The site on 5-carboxymethyl-2-hydroxymuconate isomerase from Ferrimonas balearica poses a mixed chemical problem. An acidic helix lies beside a greasy, proline-rich loop and the edge of a strand, so a binder faces charges, apolar surface and bare backbone in one patch. Every structure and outcome here is computed, so the effects are plausible predictions that no experiment has checked.

The target sequence: MPHLVLEYNEYLINDDALPGILTELHNSALASGEFSAGAIKVRALPVRQALVGGEPAPFAHLTLAILPGRNDATKDALSERLLETLHSVLPPVAAASVEIAELNHYRKWTAAD

The starting nanobody, numbered sequentially along its chain: EVQLQASGGGFVQPGGSLRLSCAASGATSGLSGAGWFRQAPGKEREFVSAIGLKGDGTHYYADSVKGRFTISRDNSKNTVYLQMNSLRAEDTATYYCAWTARRSPRSFEVYWGQGTQVTVSS

At the start, the binder's framework residues Phe37, Phe47 and Tyr60 cover the target's Tyr11 and its loop from Leu90 to Val93. From CDR3, Arg102 and Arg106 meet the target's acidic helix, while Phe108 pairs its backbone with the target's Ala96.

The first mutant combines Gly52Ile in CDR2 with Ser107Val in CDR3, and is disfavored by the calculation. Gly52 only grazed the target's Pro92, and Ser107 its Leu83 and Ala96. The mutant cannot be placed reliably, so neither mutation can be singled out.

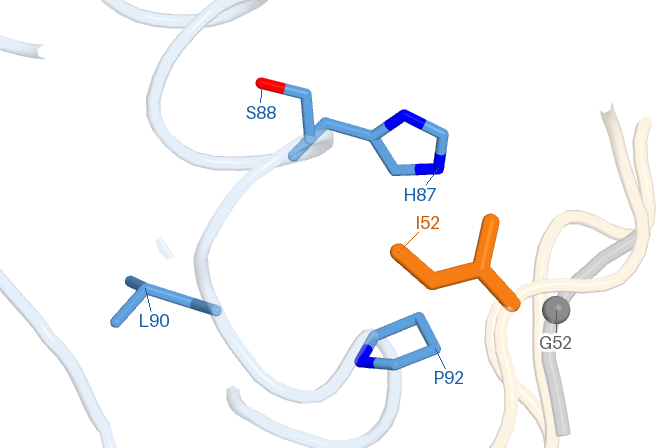
Gly52Ile near the target's His87, Ser88, Leu90 and Pro92, with the old side chain gray, the new one orange and target residues blue. In every panel, a dashed line is a polar contact in that particular model; the text counts only contacts that most of the models share.

With Arg102Met, predicted affinity falls. The arginine formed salt bridges with the target's Glu80 and Glu84, and without it the model finds no dependable pose. Methionine is long but neutral, which suggests that the charge matters.

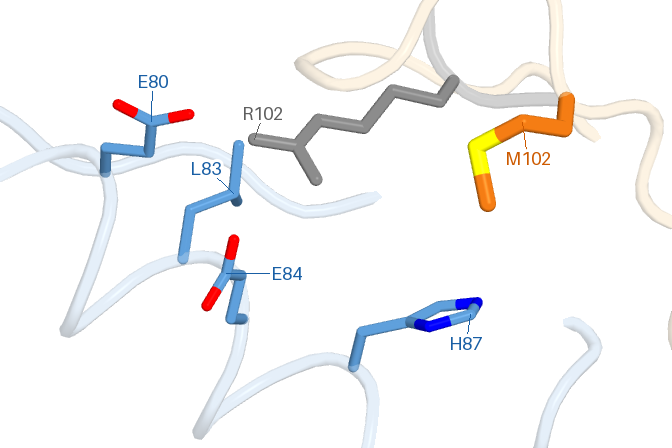
Arg102Met beside the target's Glu80, Leu83, Glu84 and His87.

Gly52His with Pro105Ile comes out ahead in the prediction and becomes the running best. Where glycine offered almost nothing, His52 lies against the target's His87, Ser88 and Pro92 and hydrogen-bonds to the backbone of Ser88 and Leu90. In CDR3, Ile105 rests on the target's Asp76 and Glu80, whereas proline only brushed Glu80 and Leu83. Both mutations add contact, and either could contribute.

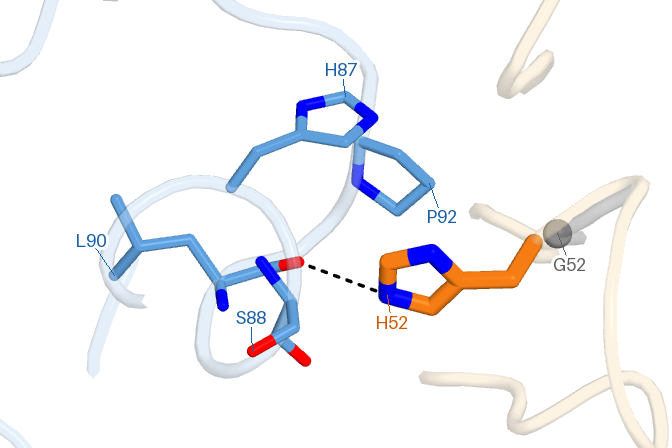
Gly52His with the target's His87, Ser88, Leu90 and Pro92.

Ser107Ile is predicted to diminish binding. Serine skimmed the target's Leu83, Ala96 and Ser97, but isoleucine makes no lasting contact, and the binder's Ser32 loses its hydrogen bond to the target's His87. A bulky branched residue may disturb how CDR3 sits.

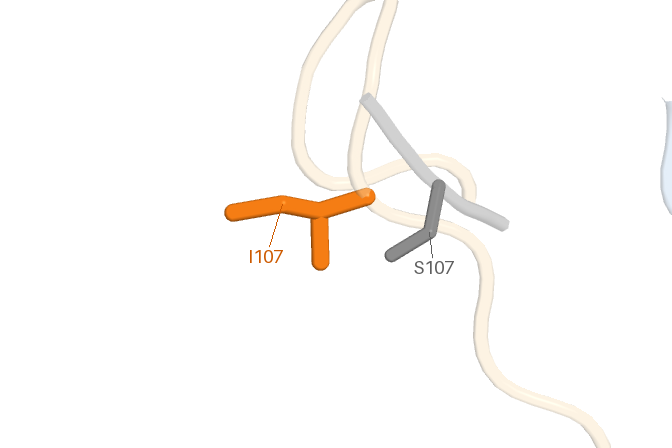
Ser107Ile, with the old binder laid onto the new pose and no target residue near enough to draw.

Ile105Pro together with Phe108Tyr leaves predicted affinity about level, and the running best stands. Restoring proline gives up the packing against the target's Asp76 and Glu80. Tyr108 keeps the phenylalanine's contacts and adds a hydrogen bond to the target's Glu84. The two may offset each other, or neither may matter much.

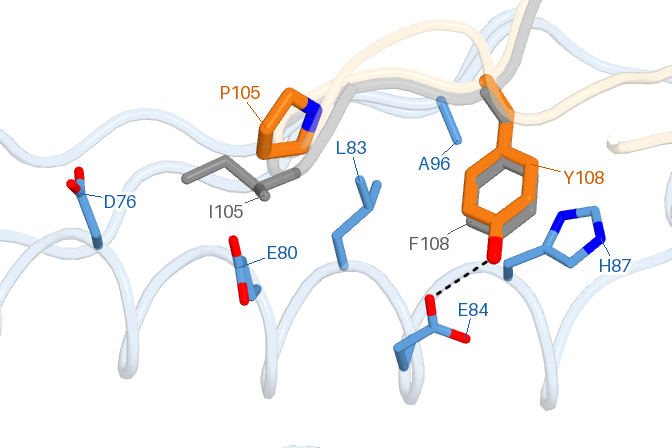
Phe108Tyr and Ile105Pro among the target's Asp76, Glu80, Leu83, Glu84, His87 and Ala96.

Arg102His is strongly disfavored by the calculation. In the running best, arginine leans on the target's Leu83 and pairs with Glu84; with histidine, no trustworthy pose emerges. Shorter and mostly uncharged, histidine is probably a poor partner for these carboxylates.

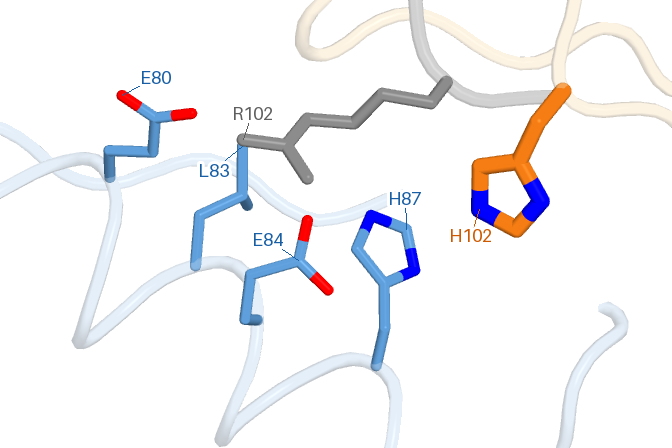
Arg102His facing the target's Glu80, Leu83, Glu84 and His87.

Ala34Gly in CDR1 with Arg102Lys is predicted to boost binding, and both are carried forward. Position 34 stays at the fringe of the target's Pro92 and Val93. Lys102 forms salt bridges with both Glu80 and Glu84 of the target, where arginine by now held only Glu84. The extra ion pair is an attractive explanation, though the glycine may help too.

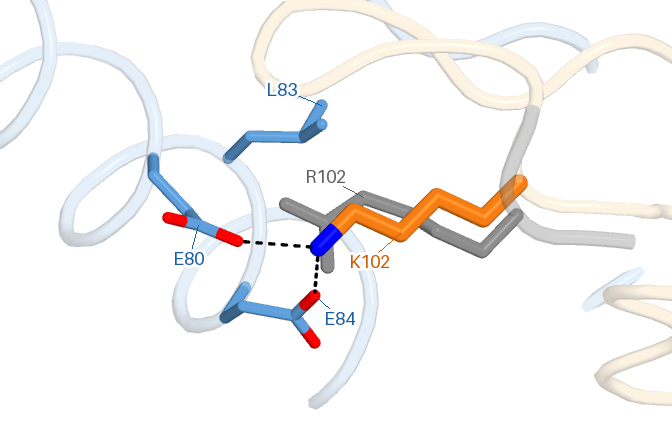
Arg102Lys with the target's Glu80, Leu83 and Glu84.

Ser107Ala makes no real difference to the prediction and is not kept. Serine's contact with the target's Ser97 dwindles to a light touch, so the hydroxyl seems dispensable provided the residue stays small.

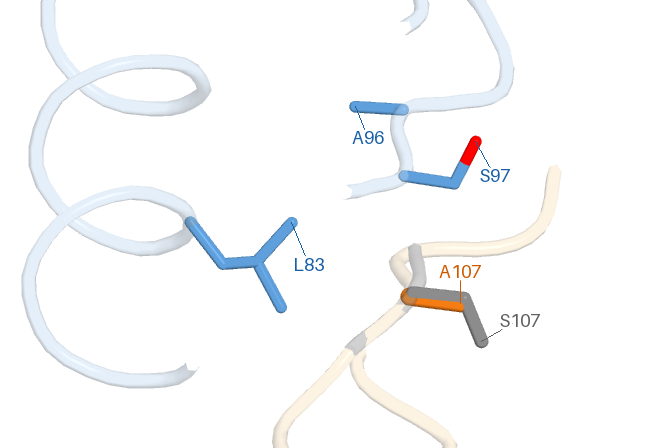
Ser107Ala near the target's Leu83, Ala96 and Ser97.

Gly33Glu with Arg106Lys comes out far behind in the prediction. Gly33, in CDR1, hardly reached the target's Pro92, while Arg106 made a salt bridge to its Asp76, touched Ser79 and paired backbones with Val98. The mutant has no reliable pose. Lysine may replace arginine poorly here, or the new acid may be unwelcome near an acidic surface.

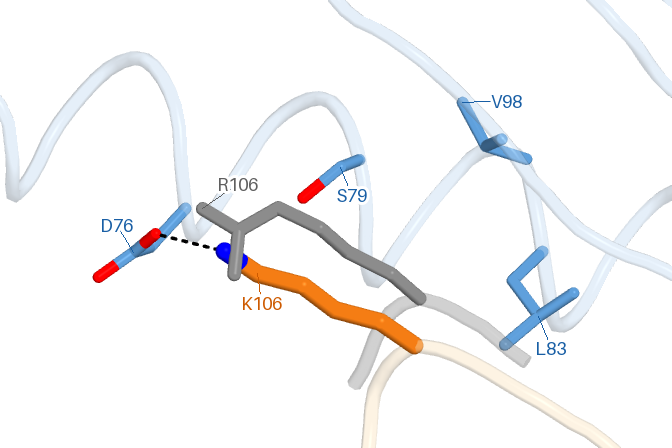
Arg106Lys beside the target's Asp76, Ser79, Leu83 and Val98.

For Ile51Ser with Phe108Ile, predicted affinity falls. Position 51, in CDR2, is marginal to the target's Pro92 either way. Ile108 retains the backbone bond to the target's Ala96 and still meets Leu83 and His87, but loses Glu84. The ring may cover the helix better, although serine could also weaken the nanobody's own core.

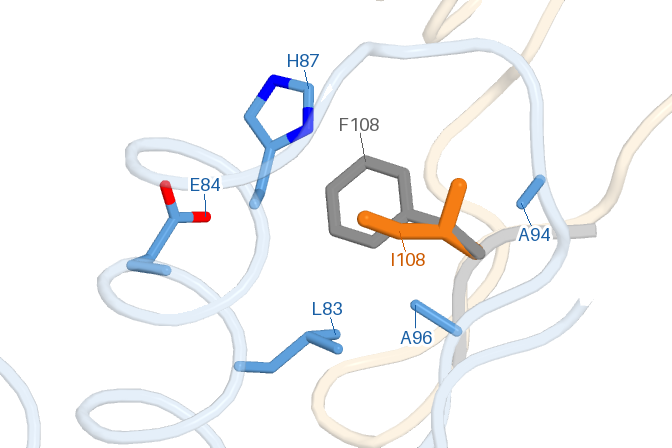
Phe108Ile among the target's Leu83, Glu84, His87, Ala94 and Ala96.

Thr100Tyr, in CDR3, is predicted to diminish binding sharply. Threonine hydrogen-bonds to the backbone of the target's Pro92 and nestles against Pro92, Val93 and Ala94. With tyrosine the model cannot settle on a pose, probably because the ring is too large for this snug space.

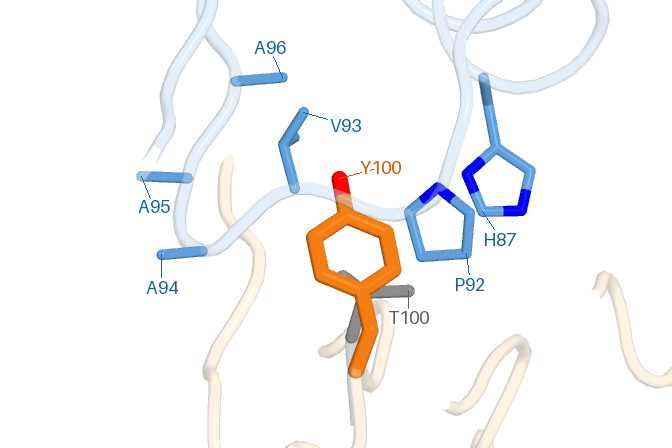
Thr100Tyr against the target's His87 and the stretch from Pro92 to Ala96.

Ser32Gly, in CDR1, is favored by the calculation and joins the running best. It gives up a hydrogen bond to the target's His87, while the binder's Lys102 gains packing against the target's Glu84. The contacts do not readily explain the gain; glycine may let the neighboring loops settle.

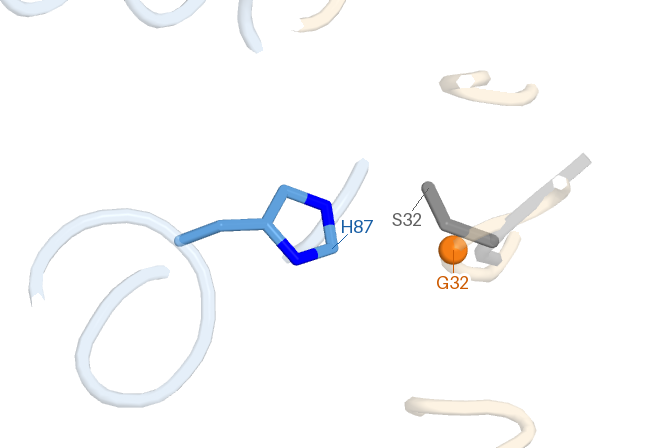
Ser32Gly next to the target's His87.

With Arg106Trp and Phe108Leu, predicted affinity falls steeply. Trp106 loses both the salt bridge to the target's Asp76 and the backbone bond to Val98. Leu108 still pairs with the target's Ala96 but no longer reaches Glu84. Hydrogen bonds from the binder's Tyr60 and Thr100 also vanish. The losses at 106 look the more serious, but the mutations are not separated.

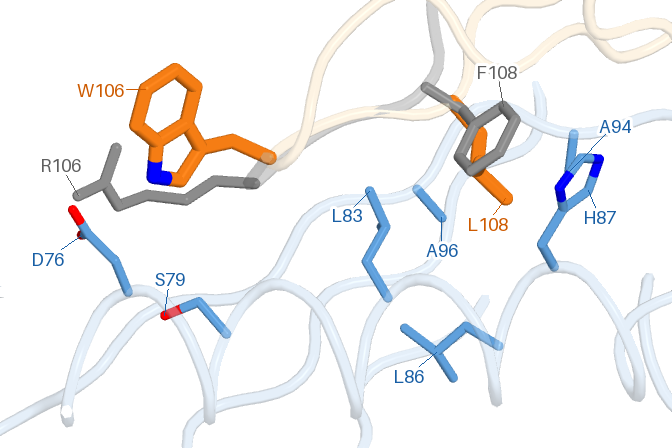
Arg106Trp and Phe108Leu with the target's Asp76, Ser79, Leu83, His87 and Ala96.

Lys102Asn comes out well behind in the prediction. Lysine lay along the target's Glu80, Leu83 and Glu84 and paired with both acids, whereas asparagine scarcely reaches Glu84. Like methionine and histidine, it fails to supply a full positive charge on a long arm.

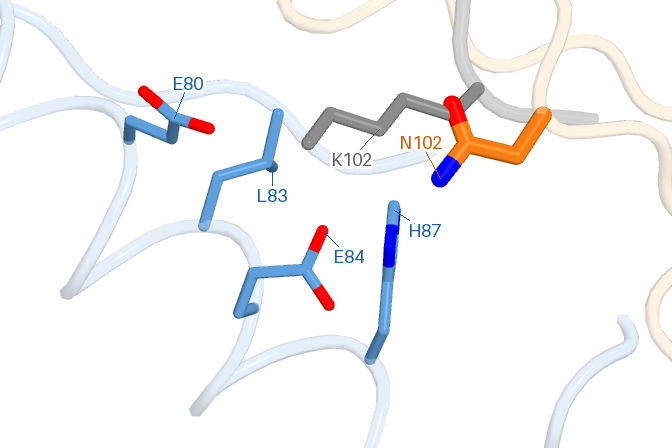
Lys102Asn opposite the target's Glu80, Leu83, Glu84 and His87.

The calculation heavily disfavors His52Lys. Lysine still touches the target's Ser88 and Pro92, but loses His87 and trades the backbone hydrogen bond at Leu90 for one at Ser88. The binder's Tyr60 loses its own bond to that Leu90. A flat polar ring appears to fit this corner better than a flexible cation.

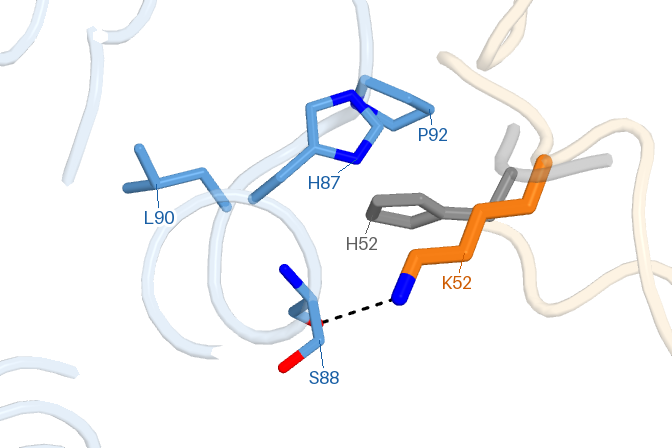
His52Lys with the target's His87, Ser88, Leu90 and Pro92.

Gly34Asn with Ser107Pro is predicted to diminish binding greatly. Both original residues made only glancing contacts, and the mutant yields no credible pose. Proline could distort the backbone between the binder's Arg106 and Phe108, which both pair with the target's strand, or asparagine could crowd the target's Pro92 and Val93.

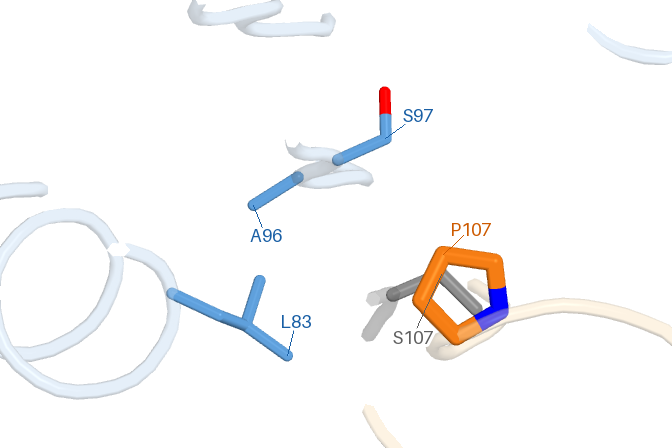
Ser107Pro near the target's Leu83, Ala96 and Ser97, with the mutant laid onto the earlier design's pose.

Ile51Val leaves the prediction essentially unchanged and is not adopted. Both side chains stay at the edge of the target's Pro92, so trimming one methyl group seems to matter little.

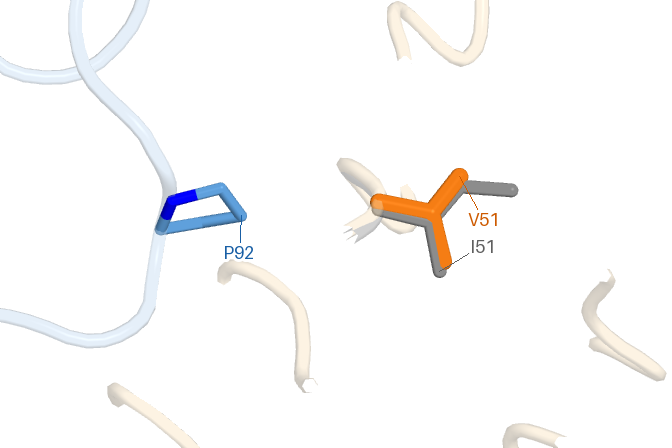
Ile51Val near the target's Pro92.

The overall best carries Ser32Gly, Ala34Gly, Gly52His, Arg102Lys and Pro105Ile. It comes out far ahead of the start in the prediction, with a confidently modelled interface.

Its sequence: EVQLQASGGGFVQPGGSLRLSCAASGATSGLGGGGWFRQAPGKEREFVSAIHLKGDGTHYYADSVKGRFTISRDNSKNTVYLQMNSLRAEDTATYYCAWTAKRSIRSFEVYWGQGTQVTVSS

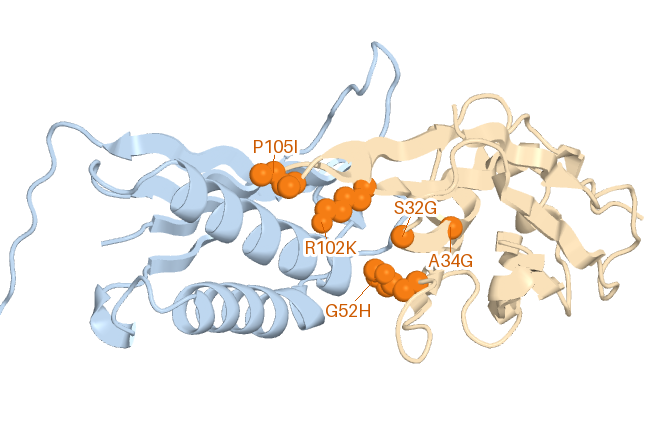
The final complex, with the target pale blue, the binder pale orange and side chains that differ from the start as orange spheres.

For this target, the predictions favor long cations facing the acidic helix: lysine at binder position 102 for the target's Glu80 and Glu84, and arginine at 106 for its Asp76. They favor an aromatic ring at 108 over the target's Leu83 and His87, with the binder's backbone at 106 and 108 paired to the target's Val98 and Ala96. Around the target's Pro92 loop, the preferred residues are histidine at 52 and a compact threonine at 100, both bonding to backbone, alongside the unvaried framework aromatics Phe37, Phe47 and Tyr60. Binder positions 32 to 34 and 107 are small in the best-ranked designs, while the case for isoleucine at 105 is less clear. The calculation argues against removing the charge at 102, placing lysine at 52, or adding bulk at 100 or 107.